# Redesigning a Minibinder for a Lactococcus Flavin Oxidoreductase, Step by Step

The target is an NAD(P)H-dependent flavin oxidoreductase from Lactococcus; the sequence shown may be one domain of it. The binder is a 94-residue minibinder.

Target sequence: MTWYHQLGIKYPLFQGGMAWATNVELVAVVSNNGALGIIGSGGRTASELQEMIRQTKRLTSSPFGVNLMLLDKNIDQLLQVICDEKISVVTTGAGSPKKYIDTIVANHIKLFPVVPSLKIAKKMLELPITGIIAEVMLSLNLRVTIV

Starting binder: DPFSFLQENFKGVKDEKFKKEFIKALEALDKVLKGKAKKVKIEFGEEVEKILKEFNIEISAIDIFKVLLGVYKDLKKNGKVKDYEEFFEFLKKN

Co-folded model of the target and the binder:
């Protein structure tokens, strides 16, 4: 059973670099090409997130997700928008999602915390999460050989 | 274990060598997919491979570049980027 096909994507790959500036065209194009596009909600109001979700829906029929920066103070409002817009995949960063687990489970949201280390990953696995995102910097060690 | 995912992050990229290899990979893959070349080999470095094994992530560098090439072609068709150099800079900015 291929778990990422259950998300409607072709590769086990989520869009990165989503902290503070999200280009909805990039999100849509990523989702159209077999990975999961991710809207970054950091620093945004619920109204702004709702508009970004609706813009992305006009640009793609493929699934996409929303990232929550858990240090933000309006997470409850952002989660309500996510639920209202029927977004089923949420990634989280900058904190523990433990406070929001009941809402996430009740709304059938697939939760993927972004973790900086295996130690933090193991702590997150104590929660009813769907999966974990490991962030890597490709700039360090890419090699290309043409045969 | 729950599912593990690899997430790309271009915002810290400072290496002109990486930029050259990134563009080279896209050009080579495009040629292979068009039938103008037989094969391309794109490999992750040791640090990335360690992370993939630690988190039990099964993805190839070619799979990632197939997604990136598709993204490039769509953005070019929409007038957002005109060549691979602009695409690389677009990804760094976003």
């Amino acid at each position: 059973m291929t778990w990422y096909h259950q998300l409607g994507i072709k590769y086990p790959l989520f869009q990165g670099g989503m902290a503070w500036a999200t280009n909805v065209e990039l999100v849509a194009v990523v989702s159209n090409n077999g990975a999961l596009g991710i809207i970054g909600s950091g620093g945004r109001t619920a109204s702004e997130l709702q508009e970004m979700i609706r813009q992305t829906k006009r640009l793609t029929s493929s699934p996409f997700g929303v990232n929550l920066m858990l240090l933000d103070k309006n997470i409850d409002q952002l989660l309500q928008v996510i639920c209202d817009e029927k977004i089923s995949v949420v990634t989280t960063g900058a904190g523990s999602p433990k406070k929001y687990i009941d809402t996430i489970v009740a709304n059938h949201i697939k939760l993927f915390p972004v973790v900086p280390s295996l130690k933090i990953a193991k702590k997150m696995l104590e929660l009813p999460i769907t999966g974990i995102i490991a962030e890597v910097m490709l700039s360090l060690n890419l090699r290309v050989t043409i045969v | 274990d729950p599912f593990s995912f690899l997430q790309e992050n271009f915002k810290g990229v400072k290496d002109e060598k990486f930029k050259k290899e990134f563009i080279k990979a896209l050009e080579a893959l495009d040629k292979v997919l068009k039938g103008k070349a037989k094969k391309v080999k794109i490999e992750f470095g040791e640090e990335v491979e360690k992370i993939l094994k630690e988190f039990n992530i099964e993805i190839s560098a070619i799979d990632i570049f197939k997604v990136l090439l598709g993204v490039y072609k769509d953005l070019k068709k929409n007038g957002k980027v005109k060549d691979y150099e602009e695409f690389f800079e677009f990804l760094k900015k976003n």

All structures here are computer models, and the direction of every binding change is likewise a computational prediction that no measurement has confirmed.

## Step 1: Phe3Tyr, Glu21Gln and Asp63Glu

Is the Phe3Tyr, Glu21Gln, Asp63Glu variant worse at binding the target than the working design, which at this point is the starting binder?

Result: No, it is predicted to be better, and all three mutations are carried forward. Position 3 lies on the binder's first strand, where Phe3 and then Tyr3 both pack against the target's Trp3. On helix 1, Glu21 only grazes the target's Leu142 and Val144, whereas the Gln21 side chain hydrogen-bonds to the backbone of Val144. On helix 3, residue 63 rests on the target's Tyr11 before and after. A neutral amide may suit the spot at position 21 better than a charge, but the three mutations arrive together and cannot be ranked.

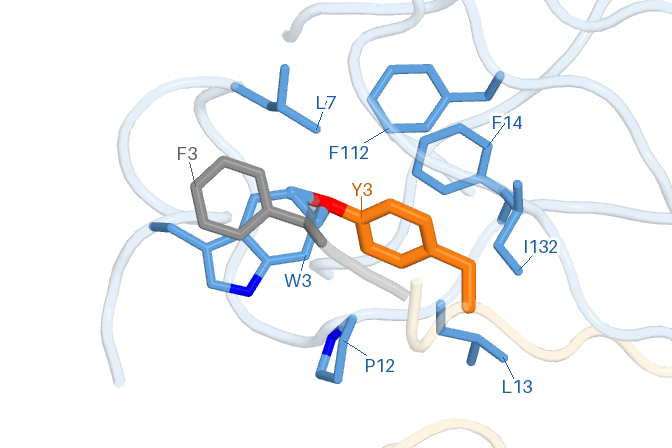
Close-up of Phe3Tyr, with the old side chain in gray, the new one in orange and target residues including Trp3, Phe112 and Ile132 in blue. Here and below, any dashes link polar atoms that lie close in one sampled model; the text goes by what most predictions agree on, which may be fewer bonds.

## Step 2: Glu8Val

Would the Glu8Val variant be a stronger or a weaker candidate for binding the target?

Result: Stronger, according to the prediction, so Val8 joins the working design. Position 8 is on strand 1, next to the target. In the working design the Glu8 side chain has no lasting contact there, while Val8 lightly touches the target's Gly16, Gly17 and Val136. This mutation is tested alone, so the gain belongs to it. A likely reason is polarity: a small nonpolar side chain sits more comfortably near Val136 than a charged one does.

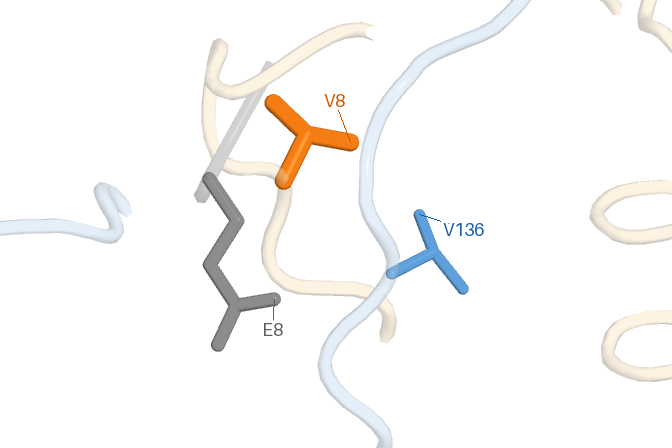
Close-up of Glu8Val beside the target's Val136.

## Step 3: Ala28Gly

Would Ala28Gly disrupt binding to the target?

Result: No, predicted binding looks about the same, and the working design keeps Ala28. This residue is on helix 1, where its small methyl group packs on the target's Val144. Gly28 has no side chain to offer and makes only slight contact with the target's Ile146. Ala28 probably contributes so little surface that its removal hardly registers.

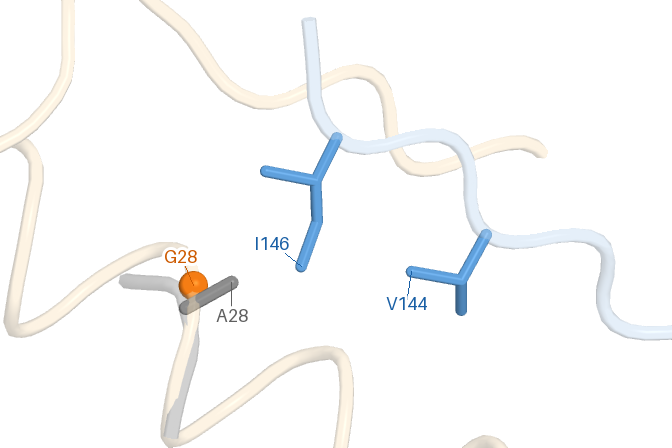
Close-up of Ala28Gly near the target's Val144 and Ile146.

## Step 4: Phe5Ile, Lys38Leu and Glu63Pro

Is the Phe5Ile, Lys38Leu, Glu63Pro variant worth synthesizing if my goal is tighter binding?

Result: No, it is predicted to bind far worse, and none of the three is kept. Phe5, on strand 1, fills a pocket formed by the target's Trp3, Tyr4, Leu7, Pro12, Phe14 and Phe112. Ile5 keeps the backbone hydrogen bonds to Ile132 and Ala134 but no longer packs on Tyr4, Leu7 or Pro12, though it picks up Leu13. In the loop before strand 2, Lys38 gives up its packing on the target's Val147, and Leu38 makes only light contact with Val144 and Thr145. Pro63 still rests on Tyr11. The smaller, non-aromatic Ile5 may fill the pocket poorly, but the mutations are not separated.

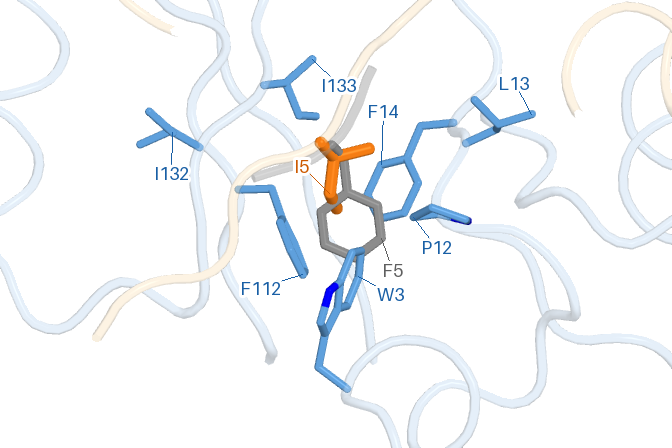
Close-up of Phe5Ile among target residues including Trp3, Pro12, Phe14 and Phe112.

## Step 5: Pro2Asn and Ala28Gly

Is the Pro2Asn, Ala28Gly variant worse at binding the target than the working design?

Result: Yes, it is predicted to be worse, so Pro2 and Ala28 stay. Pro2 sits in the loop at the start of the binder and packs on the target's Leu125. Asn2 keeps that contact, and its side chain adds hydrogen bonds to the backbone of Ile129 and Thr130. Ala28Gly made little difference by itself in step 3, on this same working design, so suspicion falls on Pro2Asn. The contacts do not explain the loss; if anything, they look richer.

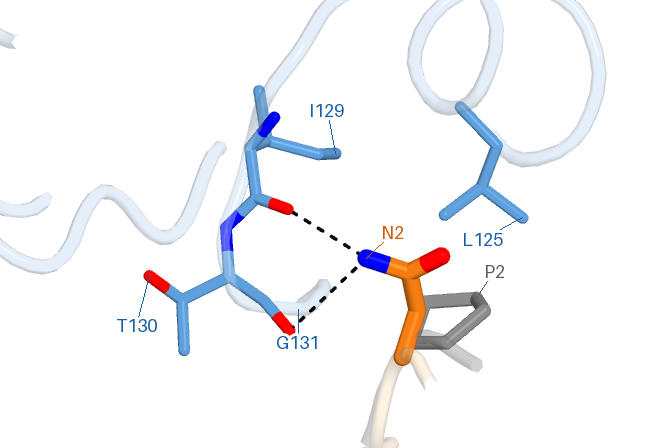
Close-up of Pro2Asn near the target's Leu125, Ile129, Thr130 and Gly131.

## Step 6: Phe55Asn and Val67Met

Would the Phe55Asn, Val67Met variant be a stronger or a weaker candidate for binding the target?

Result: Weaker, the prediction says, and the working design is unchanged. Phe55, on helix 2, packs against five target residues: Val115, Ser117, Leu118, Ile132 and Ala134. Asn55 reaches only the last two, and those lightly. On helix 3, Val67 packs on the target's Tyr11 and Leu13; Met67 keeps Tyr11, loses Leu13 and gains Asn33 and Ala35. Putting a small polar side chain in a mostly nonpolar patch is a plausible cause, though Val67Met could share the blame.

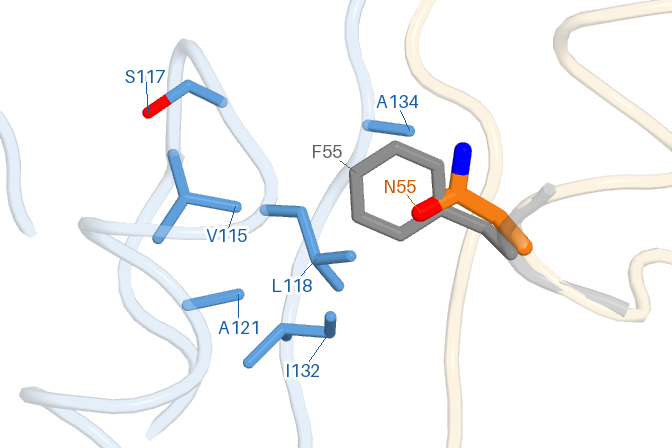
Close-up of Phe55Asn near target residues including Val115, Leu118, Ile132 and Ala134.

## Step 7: Phe44Leu and Ile51Thr

Would Phe44Leu together with Ile51Thr disrupt binding to the target?

Result: No, the pair is predicted to improve binding, and both mutations are carried forward. Phe44 is in the loop after strand 2 and packs on the target's Leu138. Leu44 spreads a lighter contact over Leu138, Ser139, Leu140 and Asn141. On helix 2, residue 51 packs on the target's Val136 as either Ile or Thr. Elsewhere, the binder's Val13, Lys17 and Phe22 gain packing on Met137, Leu142 and Leu138. The direct contacts do not clearly explain the gain, and the two mutations are not tested apart.

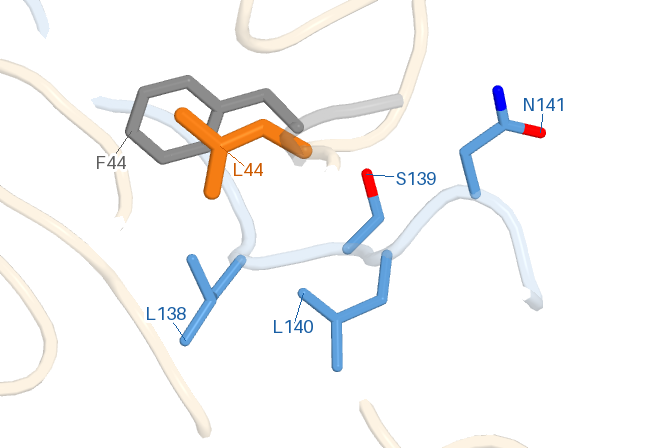
Close-up of Phe44Leu near the target's Leu138, Ser139, Leu140 and Asn141.

## Step 8: Lys92Ser

Is the Lys92Ser variant worth synthesizing if my goal is tighter binding?

Result: Probably not; predicted binding is about the same, and Lys92 stays. This residue is on helix 4, near the end of the binder, and neither Lys92 nor Ser92 has a lasting contact with the target. A side chain that does not meet the target has little direct way to affect binding, which fits the flat outcome.

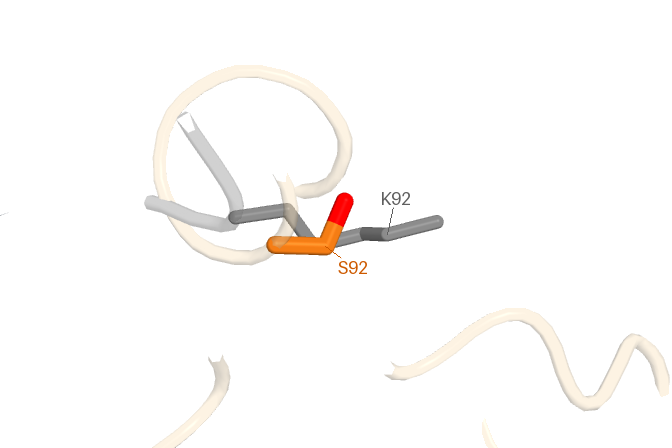
Close-up of Lys92Ser, with no target residue close enough to be drawn.

## Step 9: Glu54Asp

Is the Glu54Asp variant worse at binding the target than the working design?

Result: No, it is predicted to be equivalent, and Glu54 is retained. Position 54 is on helix 2, beside Phe55, and packs on the target's Leu118 with either side chain. Asp carries the same negative charge on a side chain one carbon shorter, so a small effect is unsurprising.

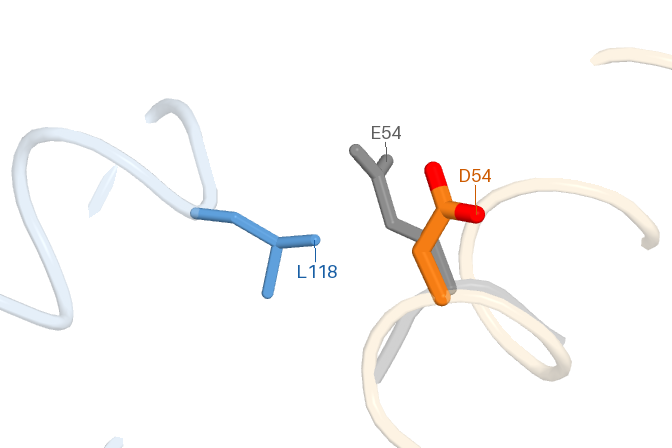
Close-up of Glu54Asp beside the target's Leu118.

## Step 10: Ala28Gly, on the current working design

Would the Ala28Gly variant be a stronger or a weaker candidate for binding the target now that positions 44 and 51 have changed?

Result: Neither; the two are predicted to be about equal, and Ala28 stays. In this working design Ala28 packs on the target's Ile146, and Gly28 only grazes it. Several neighbors on helix 1 trade contacts, with some gained and some lost. As in step 3, the methyl group seems too small to matter much.

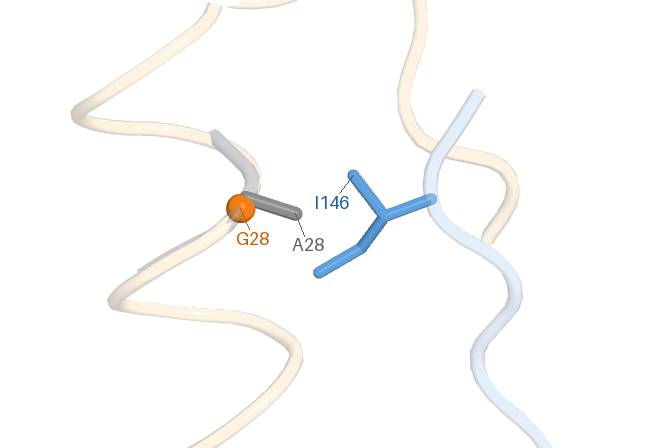
Close-up of Ala28Gly beside the target's Ile146.

## Step 11: Leu6Trp and Phe55His

Would Leu6Trp together with Phe55His disrupt binding to the target?

Result: Yes, binding is predicted to be worse, and neither mutation is kept. Leu6, on strand 1, packs on the target's Leu13 and Val136. Trp6 keeps the backbone hydrogen bonds to Pro12 and Phe14 but exchanges Leu13 for Leu138. On helix 2, His55 holds on to Leu118, Ile132 and Ala134 and loses Val115 and Ser117. His is smaller and more polar than Phe, which may suit this patch less well, but the bulky Trp6 could be equally responsible.

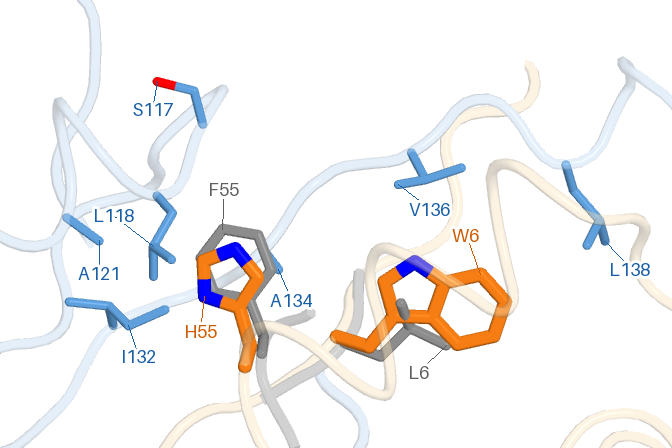
Close-up of Phe55His and Leu6Trp near target residues including Leu118, Ile132, Val136 and Leu138.

## Step 12: Gln21Ser and Val67His

Is the Gln21Ser, Val67His variant worth synthesizing if my goal is tighter binding?

Result: Probably not; predicted binding is about the same, and the working design stands. On helix 1, the Gln21 side chain hydrogen-bonds to the backbone of the target's Leu142; Ser21 still packs there but loses the bond. On helix 3, His67 keeps Val67's contacts with Tyr11 and Leu13, adds Val30, Asn33 and Ala35, and hydrogen-bonds through its side chain to the backbone of Asn33. The loss at 21 and the gain at 67 may offset each other, though neither is tested alone.

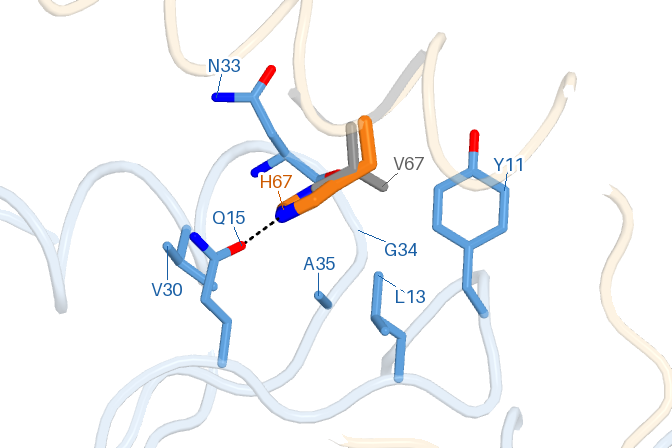
Close-up of Val67His near target residues including Tyr11, Leu13, Val30 and Asn33.

## Step 13: Tyr3Gln and Gln7Lys

Is the Tyr3Gln, Gln7Lys variant worse at binding the target than the working design?

Result: Yes, it is predicted to be worse, so Tyr3 and Gln7 remain. Both positions are on strand 1, and both keep their backbone hydrogen bonds to the target. Gln3 still packs on the target's Trp3. Lys7 replaces Gln7's hydrogen bond to the target's Glu135 with a salt bridge but no longer packs on Gln15. Losing an aromatic ring beside Trp3 may be costly; whatever the cause, the new salt bridge does not make up for it.

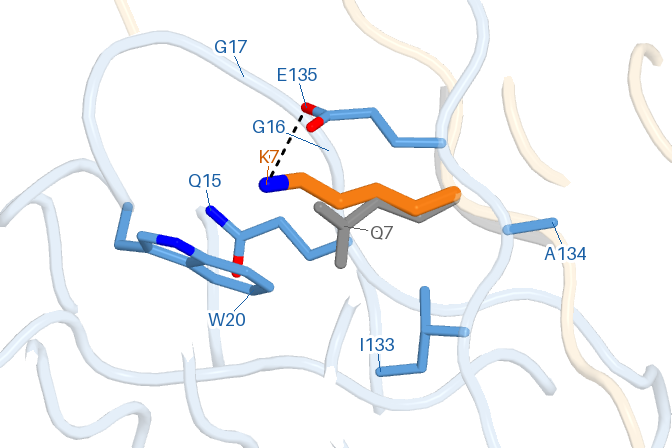
Close-up of Gln7Lys near target residues including Gln15, Gly16, Ile133 and Glu135.

## Step 14: Asn78Leu

Would the Asn78Leu variant be a stronger or a weaker candidate for binding the target?

Result: Neither; predicted binding is about the same, and Asn78 stays. On helix 3, Asn78 brushes the target's Glu25 and Val29, while Leu78 packs on Glu25. The added contact sets a nonpolar side chain against a charged one, a pairing that probably offers little.

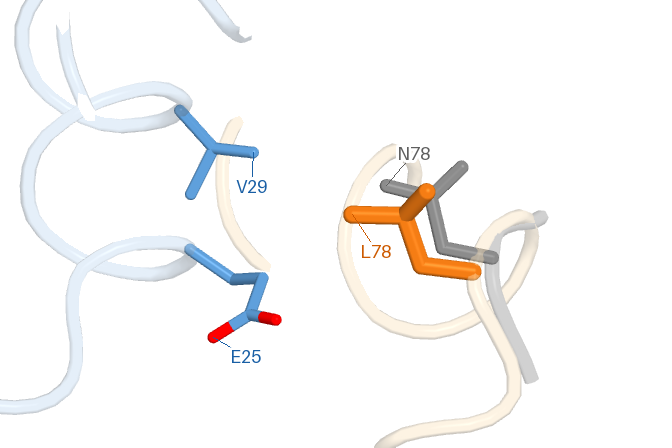
Close-up of Asn78Leu near the target's Glu25 and Val29.

## Step 15: Phe5Tyr and Val71Met

Would Phe5Tyr together with Val71Met disrupt binding to the target?

Result: No, predicted binding looks about the same, and the working design is unchanged. Tyr5 packs on the same six target residues as Phe5 and keeps the same backbone hydrogen bonds. On helix 3, Met71 matches Val71 in packing on the target's Val29, Val30 and Asn33. Tyr preserves the aromatic ring, which may be why the pocket accepts it.

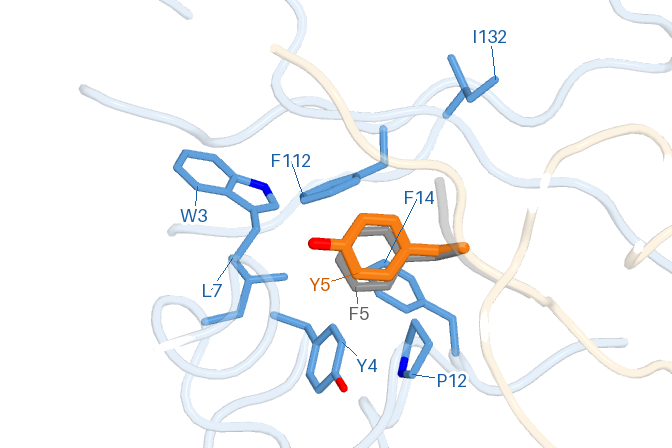
Close-up of Phe5Tyr among target residues including Trp3, Tyr4, Leu7 and Phe112.

## Step 16: Leu6Met

Is the Leu6Met variant worth synthesizing if my goal is tighter binding?

Result: Probably not; it is predicted to bind about as well as the working design, which keeps Leu6. Met6 packs on the target's Leu13 and Val136 and keeps the backbone hydrogen bonds to Pro12 and Phe14, just as Leu6 does. The two side chains are both nonpolar and similar in size, so they are plausibly interchangeable here.

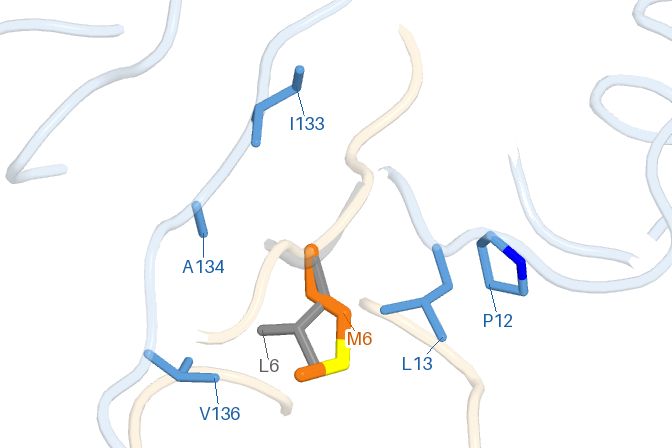
Close-up of Leu6Met near target residues including Pro12, Leu13 and Val136.

## Step 17: Leu6Tyr, Glu43Ser and Phe55Ile

Is the Leu6Tyr, Glu43Ser, Phe55Ile variant worse at binding the target than the working design?

Result: Yes, it is predicted to be far worse, and none of the three is kept. Tyr6 retains Leu6's listed contacts. On strand 2, Glu43 hydrogen-bonds to the target's Asn141 and packs on Arg143; Ser43 keeps only a backbone hydrogen bond, now to Arg143. On helix 2, Ile55 lightly touches Ala134 and loses the rest of Phe55's patch. The smaller side chain at 55 may leave that patch poorly covered, but the loss cannot be assigned to one mutation.

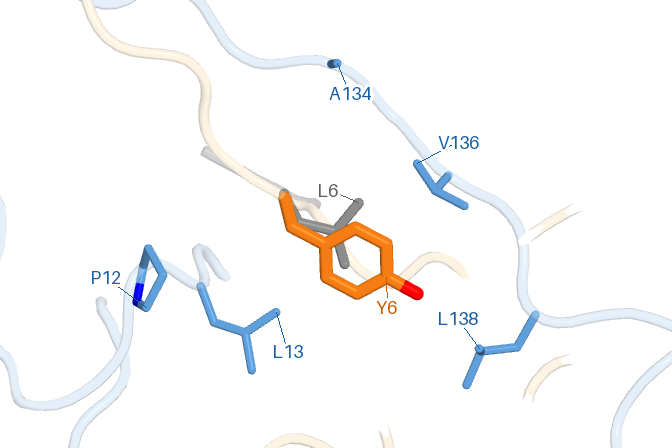
Close-up of Leu6Tyr near target residues including Pro12, Leu13, Val136 and Leu138.

## The final design

The best design is the one reached in step 7. It carries Phe3Tyr, Glu8Val, Glu21Gln, Phe44Leu, Ile51Thr and Asp63Glu, and is predicted to bind far better than the starting binder.

Final binder: DPYSFLQVNFKGVKDEKFKKQFIKALEALDKVLKGKAKKVKIELGEEVEKTLKEFNIEISAIEIFKVLLGVYKDLKKNGKVKDYEEFFEFLKKN

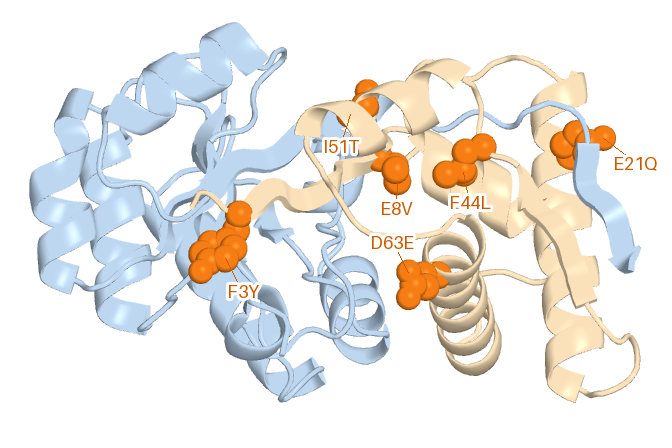
The whole final complex, with the target in pale blue, the binder in pale orange and the side chains that differ from the start as orange spheres.

## What this target wants from a binder

The predictions favor a binder whose first strand pairs with the target's backbone and points nonpolar side chains into its surface. Position 5 appears to need an aromatic ring: Tyr is tolerated alongside Val71Met, while Ile appears in a far weaker combination. At position 3, Tyr beside the target's Trp3 belongs to a favorable set and Gln to an unfavorable one. Position 6 accepts Leu or Met; Trp and Tyr appear only in weaker combinations. At position 8, Val is favored over Glu, the clearest single lesson here.

On helix 2, Phe55 looks important. Asn, His and Ile each accompany a loss, always with other mutations, so a large aromatic side chain is the safer choice. Pro2 also seems worth keeping, even though Asn2 gains hydrogen bonds.

Other positions are more forgiving. Ala28 can become Gly with little predicted effect, and Lys92, Glu54 and Asn78 tolerate the single mutations tried. Position 67 is less clear: His is neutral alongside Gln21Ser, while Met appears in a weaker pair.

What to avoid, then, is shrinking or polarizing the side chains that fill nonpolar patches, leaving an unpaired charge near Val136, or assuming that an added hydrogen bond or salt bridge will repay a loss elsewhere.